A binding site spread along several helices poses a problem of both shape and chemistry. On this one, which belongs to the phosphate transport regulator from Candidatus Methylomirabilis limnetica, leucines, isoleucines and valines lie among charged side chains. A binder has to cover the greasy surface while accommodating the polar groups around it.

The target sequence, possibly a single domain of the protein, is: MGRSDGVCRRISREMVALILASAEQVVKAIGDLPRFVGVEEICVEINRLENEADDLYRRAIAGLFEGEQPILEVTKWKEIYELLEGVTDRCEDVANVVETIVLKHA

The starting design, a 64-residue minibinder with two helices, is: DDSLDELEAALKRFPDAVDDLVEAFIDIASSSDDSDDDVDRVVKAAAEVKDAAAEVVDALDNLR

In silico complex, binder last:
């Protein structure tokens, strides 16, 4: 009982950590944007973190439906995971803007 | 019940803080003018993301 909640809490903390790492890359983009070299590495890192978050989300959702958890608990964690995964998509928007700027300078 | 309310509040704030950070960055990237106010906005938003993340983690630890 408590172990299934512990897994869901751990997964949520991992998703938050991936989002924080992505937010740090957004901040770096402000300082590095005029140079363009560090900017490409920022885009690569944001995309990698988003892929890690997507993989974690997919596994977390699958795990919710494989267990025998009460429907209310499944609904709660599904909503939490969907919300957190959606936040990672916001950071990907930054990578897209950065790539557009770089292409215009080429 | 009460611990769920705390988590819901934290999960409302955390996405908003990240949206603020992303919007601040996009505004700066779209502007022809870089101002000190724009940089301060991003720095402040980043600090709010870190604070909101800590609130989510605390709420997750307090679930009953």
């Amino acid at each position: 009982m408590g172990r299934s909640d512990g897994v869901c809490r751990r997964i949520s903390r991992e998703m938050v950590a991936l989002i924080l790492a992505s937010a740090e890359q957004v901040v770096k983009a402000i300082g590095d944007l005029p140079r363009f070299v560090g900017v490409e590495e920022i885009c690569v890192e944001i995309n990698r973190l988003e892929n890690e978050a997507d993989d974690l989300y997919r596994r977390a959702i699958a795990g919710l439906f494989e267990g025998e958890q009460p429907i209310l608990e499944v609904t709660k964690w599904k909503e939490i995971y969907e919300l957190l995964e959606g936040v990672t998509d916001r950071c990907e928007d930054v990578a897209n803007v950065v790539e557009t700027i770089v292409l215009k300078h080429a | 019940d009460d611990s769920l309310d705390e988590l819901e509040a934290a999960l409302k704030r955390f996405p908003d803080a990240v949206d603020d950070l992303v919007e601040a960055f996009i505004d700066i990237a779209s502007s022809s003018d870089d101002s000190d106010d724009d940089v301060d906005r991003v720095v402040k938003a980043a600090a709010e993301v870190k604070d909101a993340a800590a609130e989510v983690v605390d709420a997750l630890d307090n679930l009953r």

Every structure and binding effect described here is a computational prediction, with no experimental measurement behind it.

At the start, the binder's first helix lays L11, F14, V18, L21, V22 and F25 against the target's hydrophobic surface. Its second helix reaches toward the target's R9, R13 and L20. In each round, a script makes substitutions in the binder, and the variant is compared with the best design so far, the reference.

Round 1 tries P15L+D19E+L63E, and the ranking hardly moves. L15 keeps the proline's contact with the target's V87 but not with L83, while E19 preserves the salt bridge to the target's R90. E63 gives up the leucine's hold on target residues R9 and W77. The binder's A59 and L7 pick up those partners, which may compensate. The starting design remains the reference.

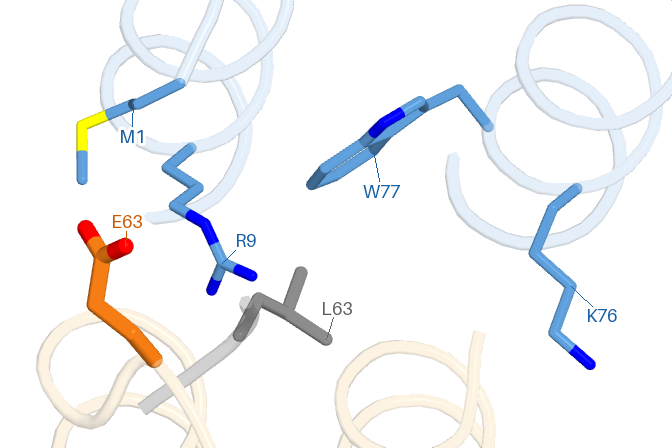
L63E near the target's M1, R9, K76 and W77, with the old side chain in gray, the new one in orange and target residues in blue. The close-ups each come from a single predicted structure, whose polar contacts are dashed; a bond that most other predictions lack is treated as absent in the text.

Round 2 tests P15L+L21Y+A46M, which ranks lower. The variant has no reliably predicted pose, so its contacts cannot be read. In the reference, L21 sits against the target's A23 and V26, and A46 grazes V27. Enlarging both might crowd that patch, but this is only a guess.

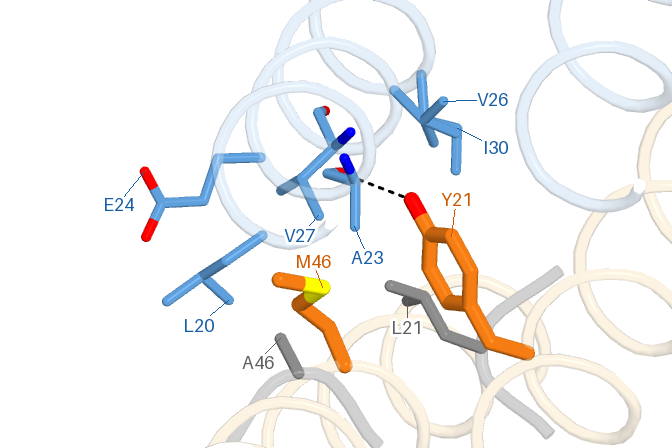
L21Y and A46M, shown with target residues L20, A23, E24, V26, V27 and I30.

In round 3, A46T+K50Y+L60Q is disfavored by the calculation. Again the binder cannot be placed with confidence. A46 and K50 were only brushing the target, whereas L60 rested on its R9, S12 and W77. Making that leucine polar is a plausible cost, though the substitutions cannot be separated.

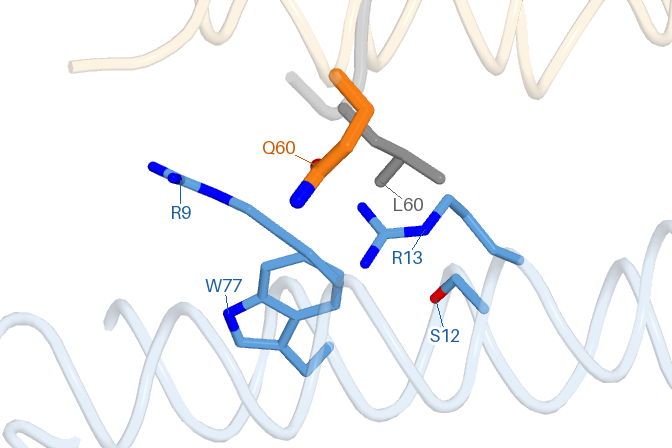
L60Q overlaid on the earlier design's pose, beside the target's R9, S12, R13 and W77.

Round 4 makes the single substitution V57N, and the modelled interaction gets stronger. The valine on the second helix leaned on the target's R13, while the asparagine only skims R13 and V16. An amide may suit the surroundings of a charged arginine better, but the contacts do not explain the gain. N57 enters the reference.

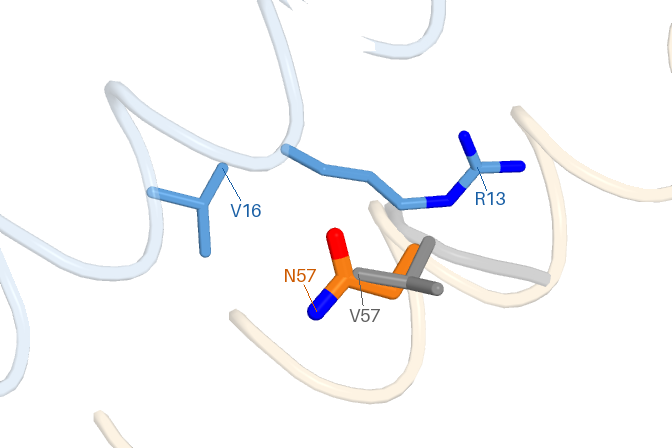
V57N next to the target's R13 and V16.

Round 5 brings D34V+K50R, which ranks far higher. In the loop between the helices, D34 had no lasting partner, and V34 now covers the target's I30. On the second helix, K50 hardly reached the target's L20, but R50 lies against it and forms a salt bridge with E24. Arginine suits such a spot because its carbon chain can rest on a leucine while its tip meets an acid. Either substitution could supply the gain, and both are carried forward.

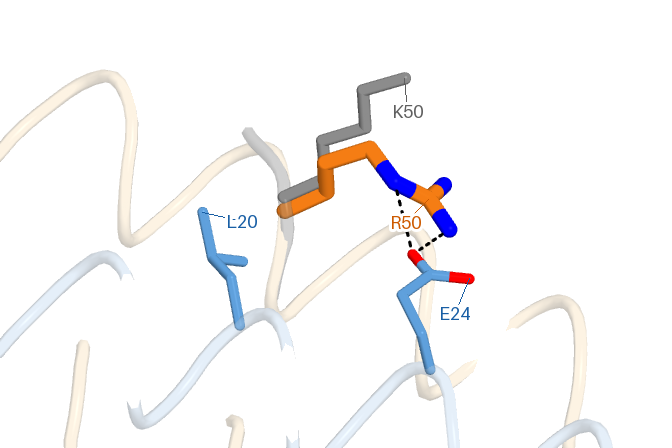
K50R with the target's L20 and E24.

With P15G+V22L+F25V in round 6, the modelled interaction becomes much weaker. F25 had spread across the target's V26, A29, I30, V94 and V98, whereas the small V25 reaches only V97. L22 keeps the target's V94 and exchanges R90 for D93, and G15 leaves L83 and V87 largely uncovered. The pose shifts, and the binder's F14 and V18 lose hydrophobic contacts too. Removing this much bulk seems to unseat the first helix in this design.

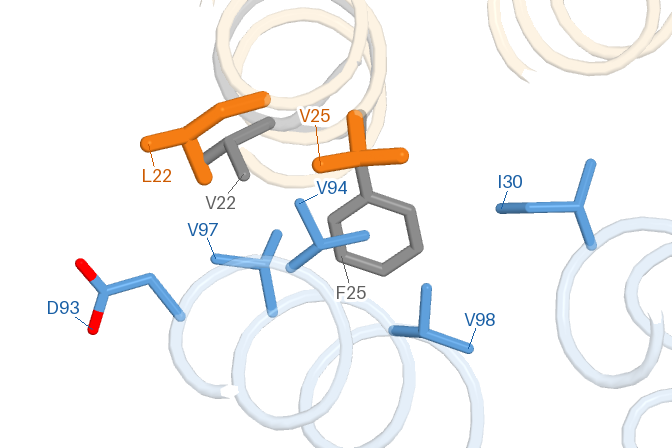
F25V and V22L near the target's I30, D93, V94, V97 and V98, with the old binder laid onto the new pose.

Round 7 pairs V42L+L63D, and the result ranks far lower. V42, on the second helix, touched the target's V27 and I30, but the longer leucine holds only I30. D63 abandons the target's R9 and W77, and the binder's E8 comes close to the like-charged E79. An acid at 63 was tolerated in round 1, which casts some suspicion on the fit of L42 without isolating it.

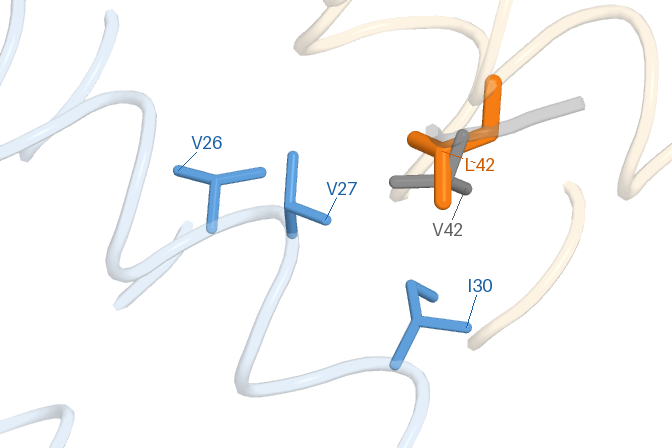
V42L beside the target's V26, V27 and I30.

Round 8 tests L11I alone, and the calculation strongly disfavors it. The isoleucine touches the same target residues as the leucine: I80, L83 and L84. The differences appear elsewhere, as the binder's P15 loses L83, F25 loses A29 and L60 loses W77, despite new contacts near the N-terminus. Isoleucine branches closer to the backbone, so it may alter how this particular helix sits.

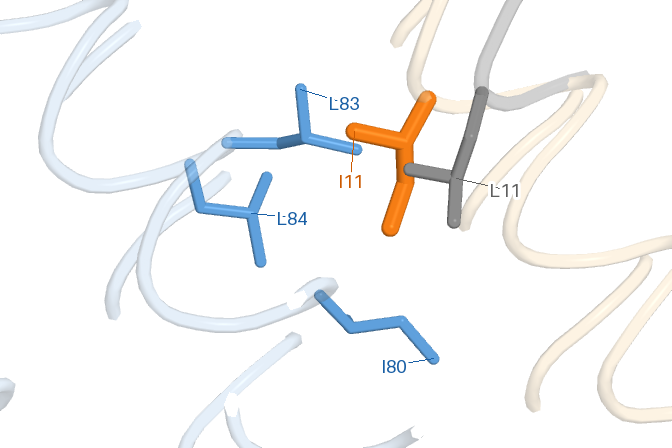
L11I against the target's I80, L83 and L84.

In round 9, L11I+P15G+A46L makes the modelled interaction much stronger. Where A46 scarcely met the target's V27, L46 packs against A23, E24 and V27. I11 keeps the target's L83 and L84, the binder's L4 takes up I80, and G15 only grazes V87.

The added packing at 46 is the most visible explanation. Replacing proline, which strains a helix, may also let the first helix accommodate I11, a turn away. Neither idea is tested alone, but the isoleucine's effect evidently has to be judged in context. All three substitutions join the reference.

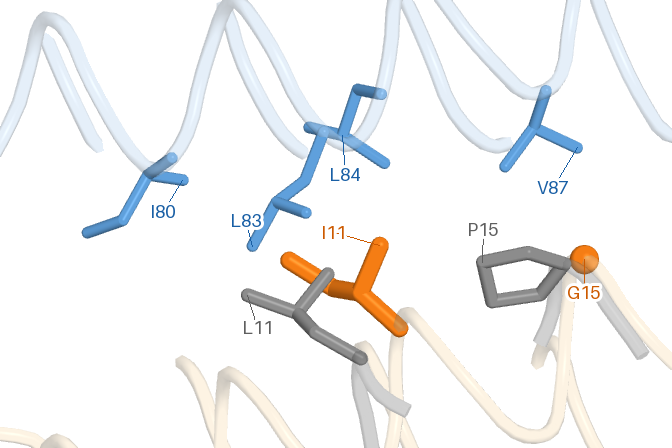
L11I and P15G, with target residues I80, L83, L84 and V87.

Round 10 introduces V18A+S32R+L60Q, which lands far lower in the ranking. A18 nearly loses the valine's contact with the target's V87, and R32 in the loop finds no stable partner. Q60 gains a hydrogen bond to the target's S12 but stops packing on R13 and W77. The new polar bond probably cannot repay the lost packing at 18 and 60.

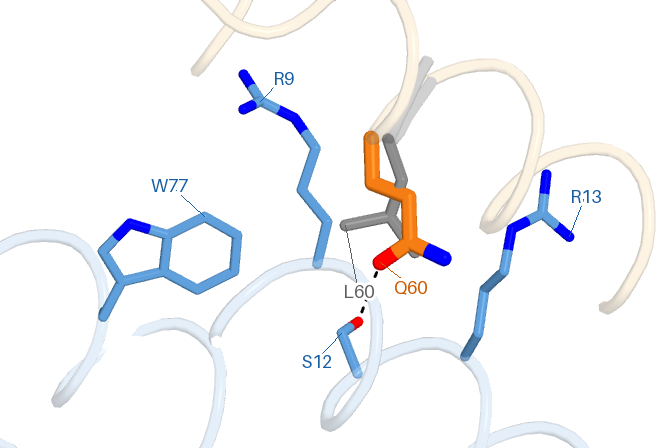
L60Q among the target's R9, S12, R13 and W77.

Round 11 combines V22L+F25V+V43E, and the calculation favors it. L22 adds the target's D93 to its contact with V94. V25 trades the phenylalanine's broad patch for V97 and V98, and E43 just brushes V27. Along the first helix, V18 now reaches the target's C91, L21 reaches V94 and I28 reaches I101.

The same substitutions at 22 and 25 were part of the large loss in round 6. Here, with I11 and L46 present, removing the ring appears to let neighboring side chains settle closer. This variant becomes the reference.

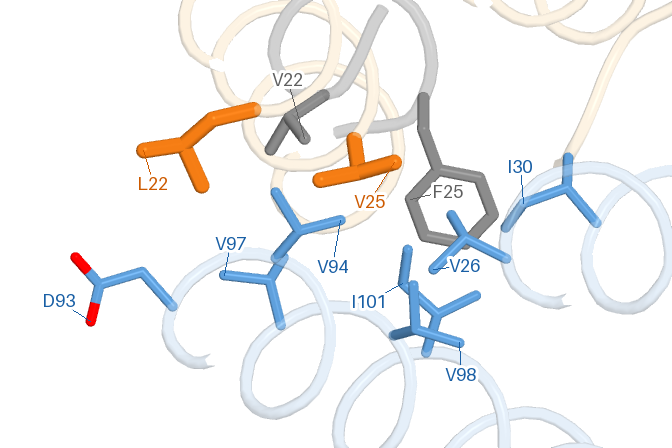
F25V and V22L near the target's V26, I30, D93, V94, V97, V98 and I101.

For L7Y+A29S+E43V in round 12, the modelled interaction is essentially unchanged. Y7 touches the target's I80 as leucine did, and S29 retains both the packing on I101 and the backbone hydrogen bond to K104. Valine at 43 is as marginal as glutamate, suggesting that the previous gain owed more to positions 22 and 25. The reference stays.

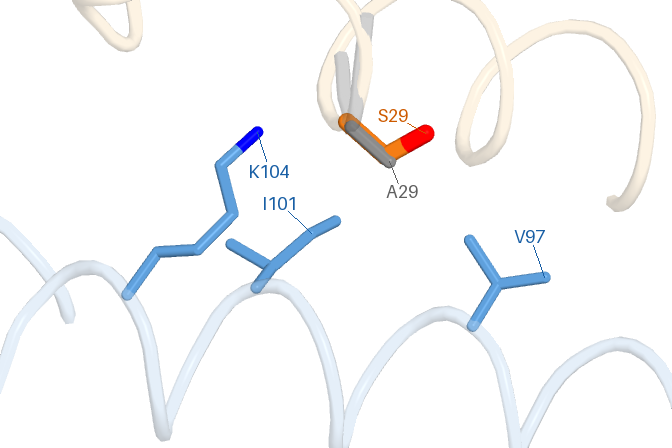
A29S with the target's V97, I101 and K104.

Round 13 applies L7K+K12E+V42D, which is heavily disfavored. K7 still lies on the target's I80, and E12 loses what was only a faint contact. D42 pulls back from the target's V27 and I30, while the binder's V18, L21 and V25 each lose a hydrophobic partner. A carboxylate is costly to strip of water beside nonpolar side chains, so D42 is a likely contributor.

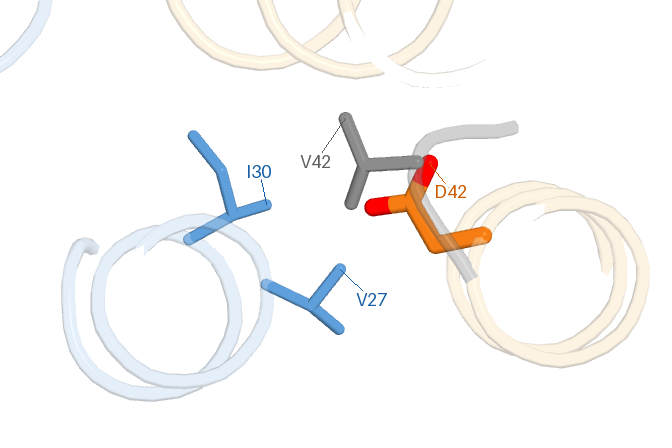
V42D facing the target's V27 and I30.

In round 14, L7Y+V18W+I28Q leaves the modelled interaction far weaker. W18 touches more of the target than valine did, adding I19, S22, A23 and V94, and Y7 forms a hydrogen bond to S12. Yet the binder's L21 loses V94, V25 loses V97 and V98, and Q28 lets go of I101. The large indole may prop the helix away from the surface, and the polar glutamine may add to the damage. Extra contacts at one position can come at the expense of its neighbors.

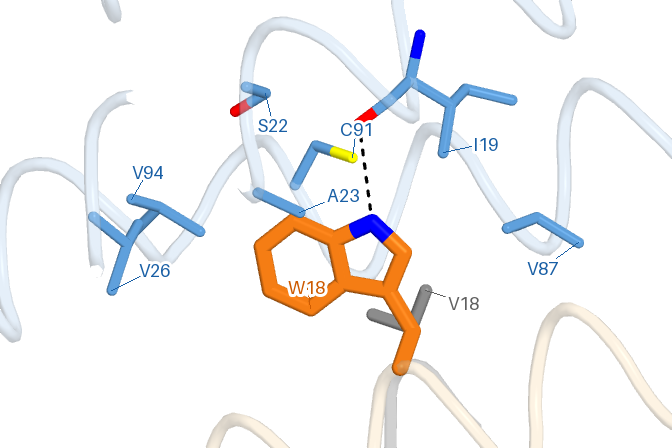
V18W surrounded by the target's I19, S22, A23, V26, V87, C91 and V94.

Round 15 tries D19N+A29Q+V42A, which ranks level with the reference and is not kept. N19 still rests on the target's R90 without the salt bridge, and the backbone hydrogen bond from G15 to R90 also goes. Q29 adds contact with the target's V97, while A42 keeps V27 but not I30. These effects are either small or cancel out.

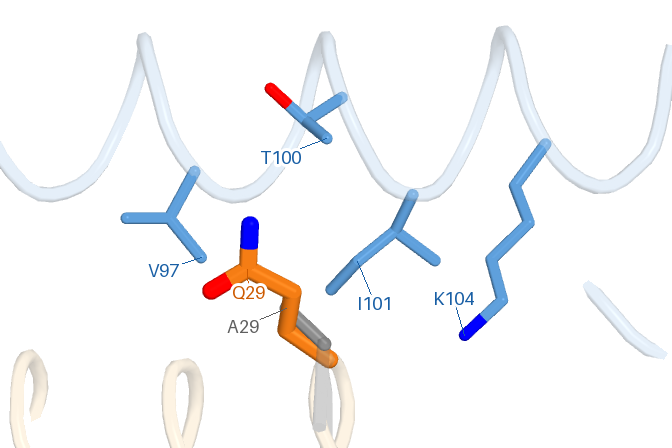
A29Q near the target's V97, T100, I101 and K104.

Round 16 reverses a charge with E8K, and the calculation shows no clear preference. E8 sat near the target's acidic E79, and K8 turns that apparent repulsion into a salt bridge while still touching L83. Water may screen this pair, or the loss of packing between the binder's V25 and the target's V98 may offset it. The reference keeps E8.

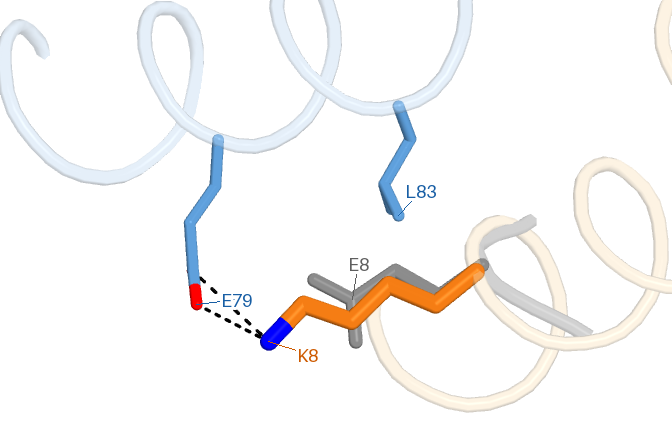
E8K beside the target's E79 and L83.

With L21M in round 17, the ranking stays about the same. Methionine, flexible and similar in size to leucine, meets the same target residues, A23, V26 and V94. The binder's V25 and V42 lose contact with V98 and I30 respectively, at no clear cost. L21 is retained.

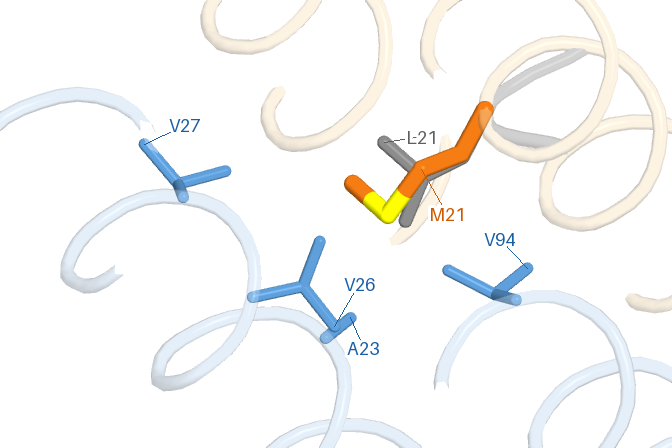
L21M with the target's A23, V26, V27 and V94.

Round 18 tests V42A by itself, and the modelled interaction holds steady. Alanine keeps the target's V27 and releases I30, while the binder's V34 gains contact with L33. As round 15 hinted, this position can do with less bulk. The reference is unchanged.

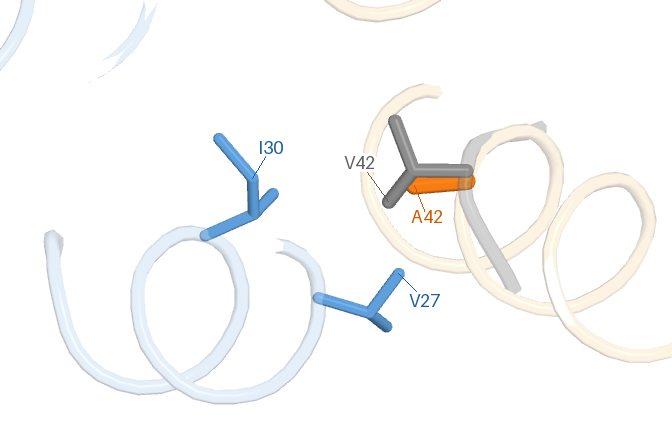
V42A next to the target's V27 and I30.

The best design overall comes from round 11 and carries L11I+P15G+V22L+F25V+D34V+V43E+A46L+K50R+V57N. It ranks far higher than the start, and its interface is predicted with confidence.

Its sequence is: DDSLDELEAAIKRFGDAVDDLLEAVIDIASSSDVSDDDVDRVEKALAEVRDAAAEVNDALDNLR

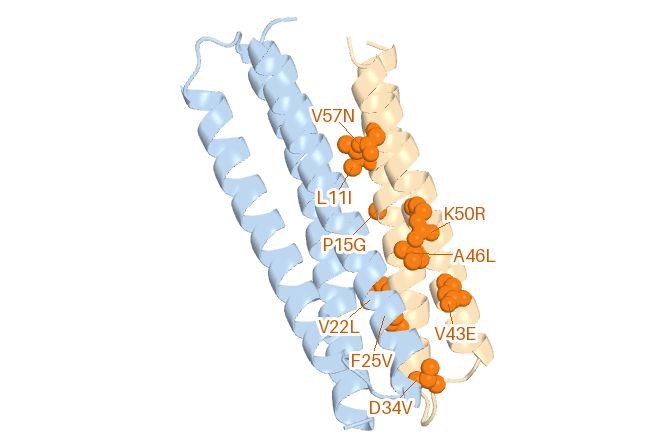
The final complex, with the target in pale blue, the binder in pale orange and side chains that differ from the start as orange spheres.

For this target, the predictions favor a continuous stripe of mostly medium-sized hydrophobic side chains. On the binder's first helix, I11 covers the target's L83 and L84, F14 covers V16 and I19, and V18 sits on V87 and C91. L21, L22, V25 and I28 extend the stripe over V26, V94, V97, V98 and I101. On the second helix, the favored arrangement has leucine at 46 against the target's A23 and V27, a small nonpolar residue at 42, and leucine at 60 against W77.

Polar residues fit along the margins, with the binder's R50 bridging to E24, D61 bridging to R13, and asparagine preferred over valine at 57. A salt bridge is no guarantee of predicted gain, however, since variants that add one at 8 or remove one at 19 rank about the same.

The calculation disfavors variants with alanine or tryptophan at 18, leucine or aspartate at 42, or glutamine at 28 or 60, although each came with other substitutions. Positions 11, 15, 22 and 25 are best judged together with 46, because I11, G15, L22 and V25 all appear in large predicted losses as well as in the top design. Above all, the predictions favor combinations that let the whole first helix lie close against the target.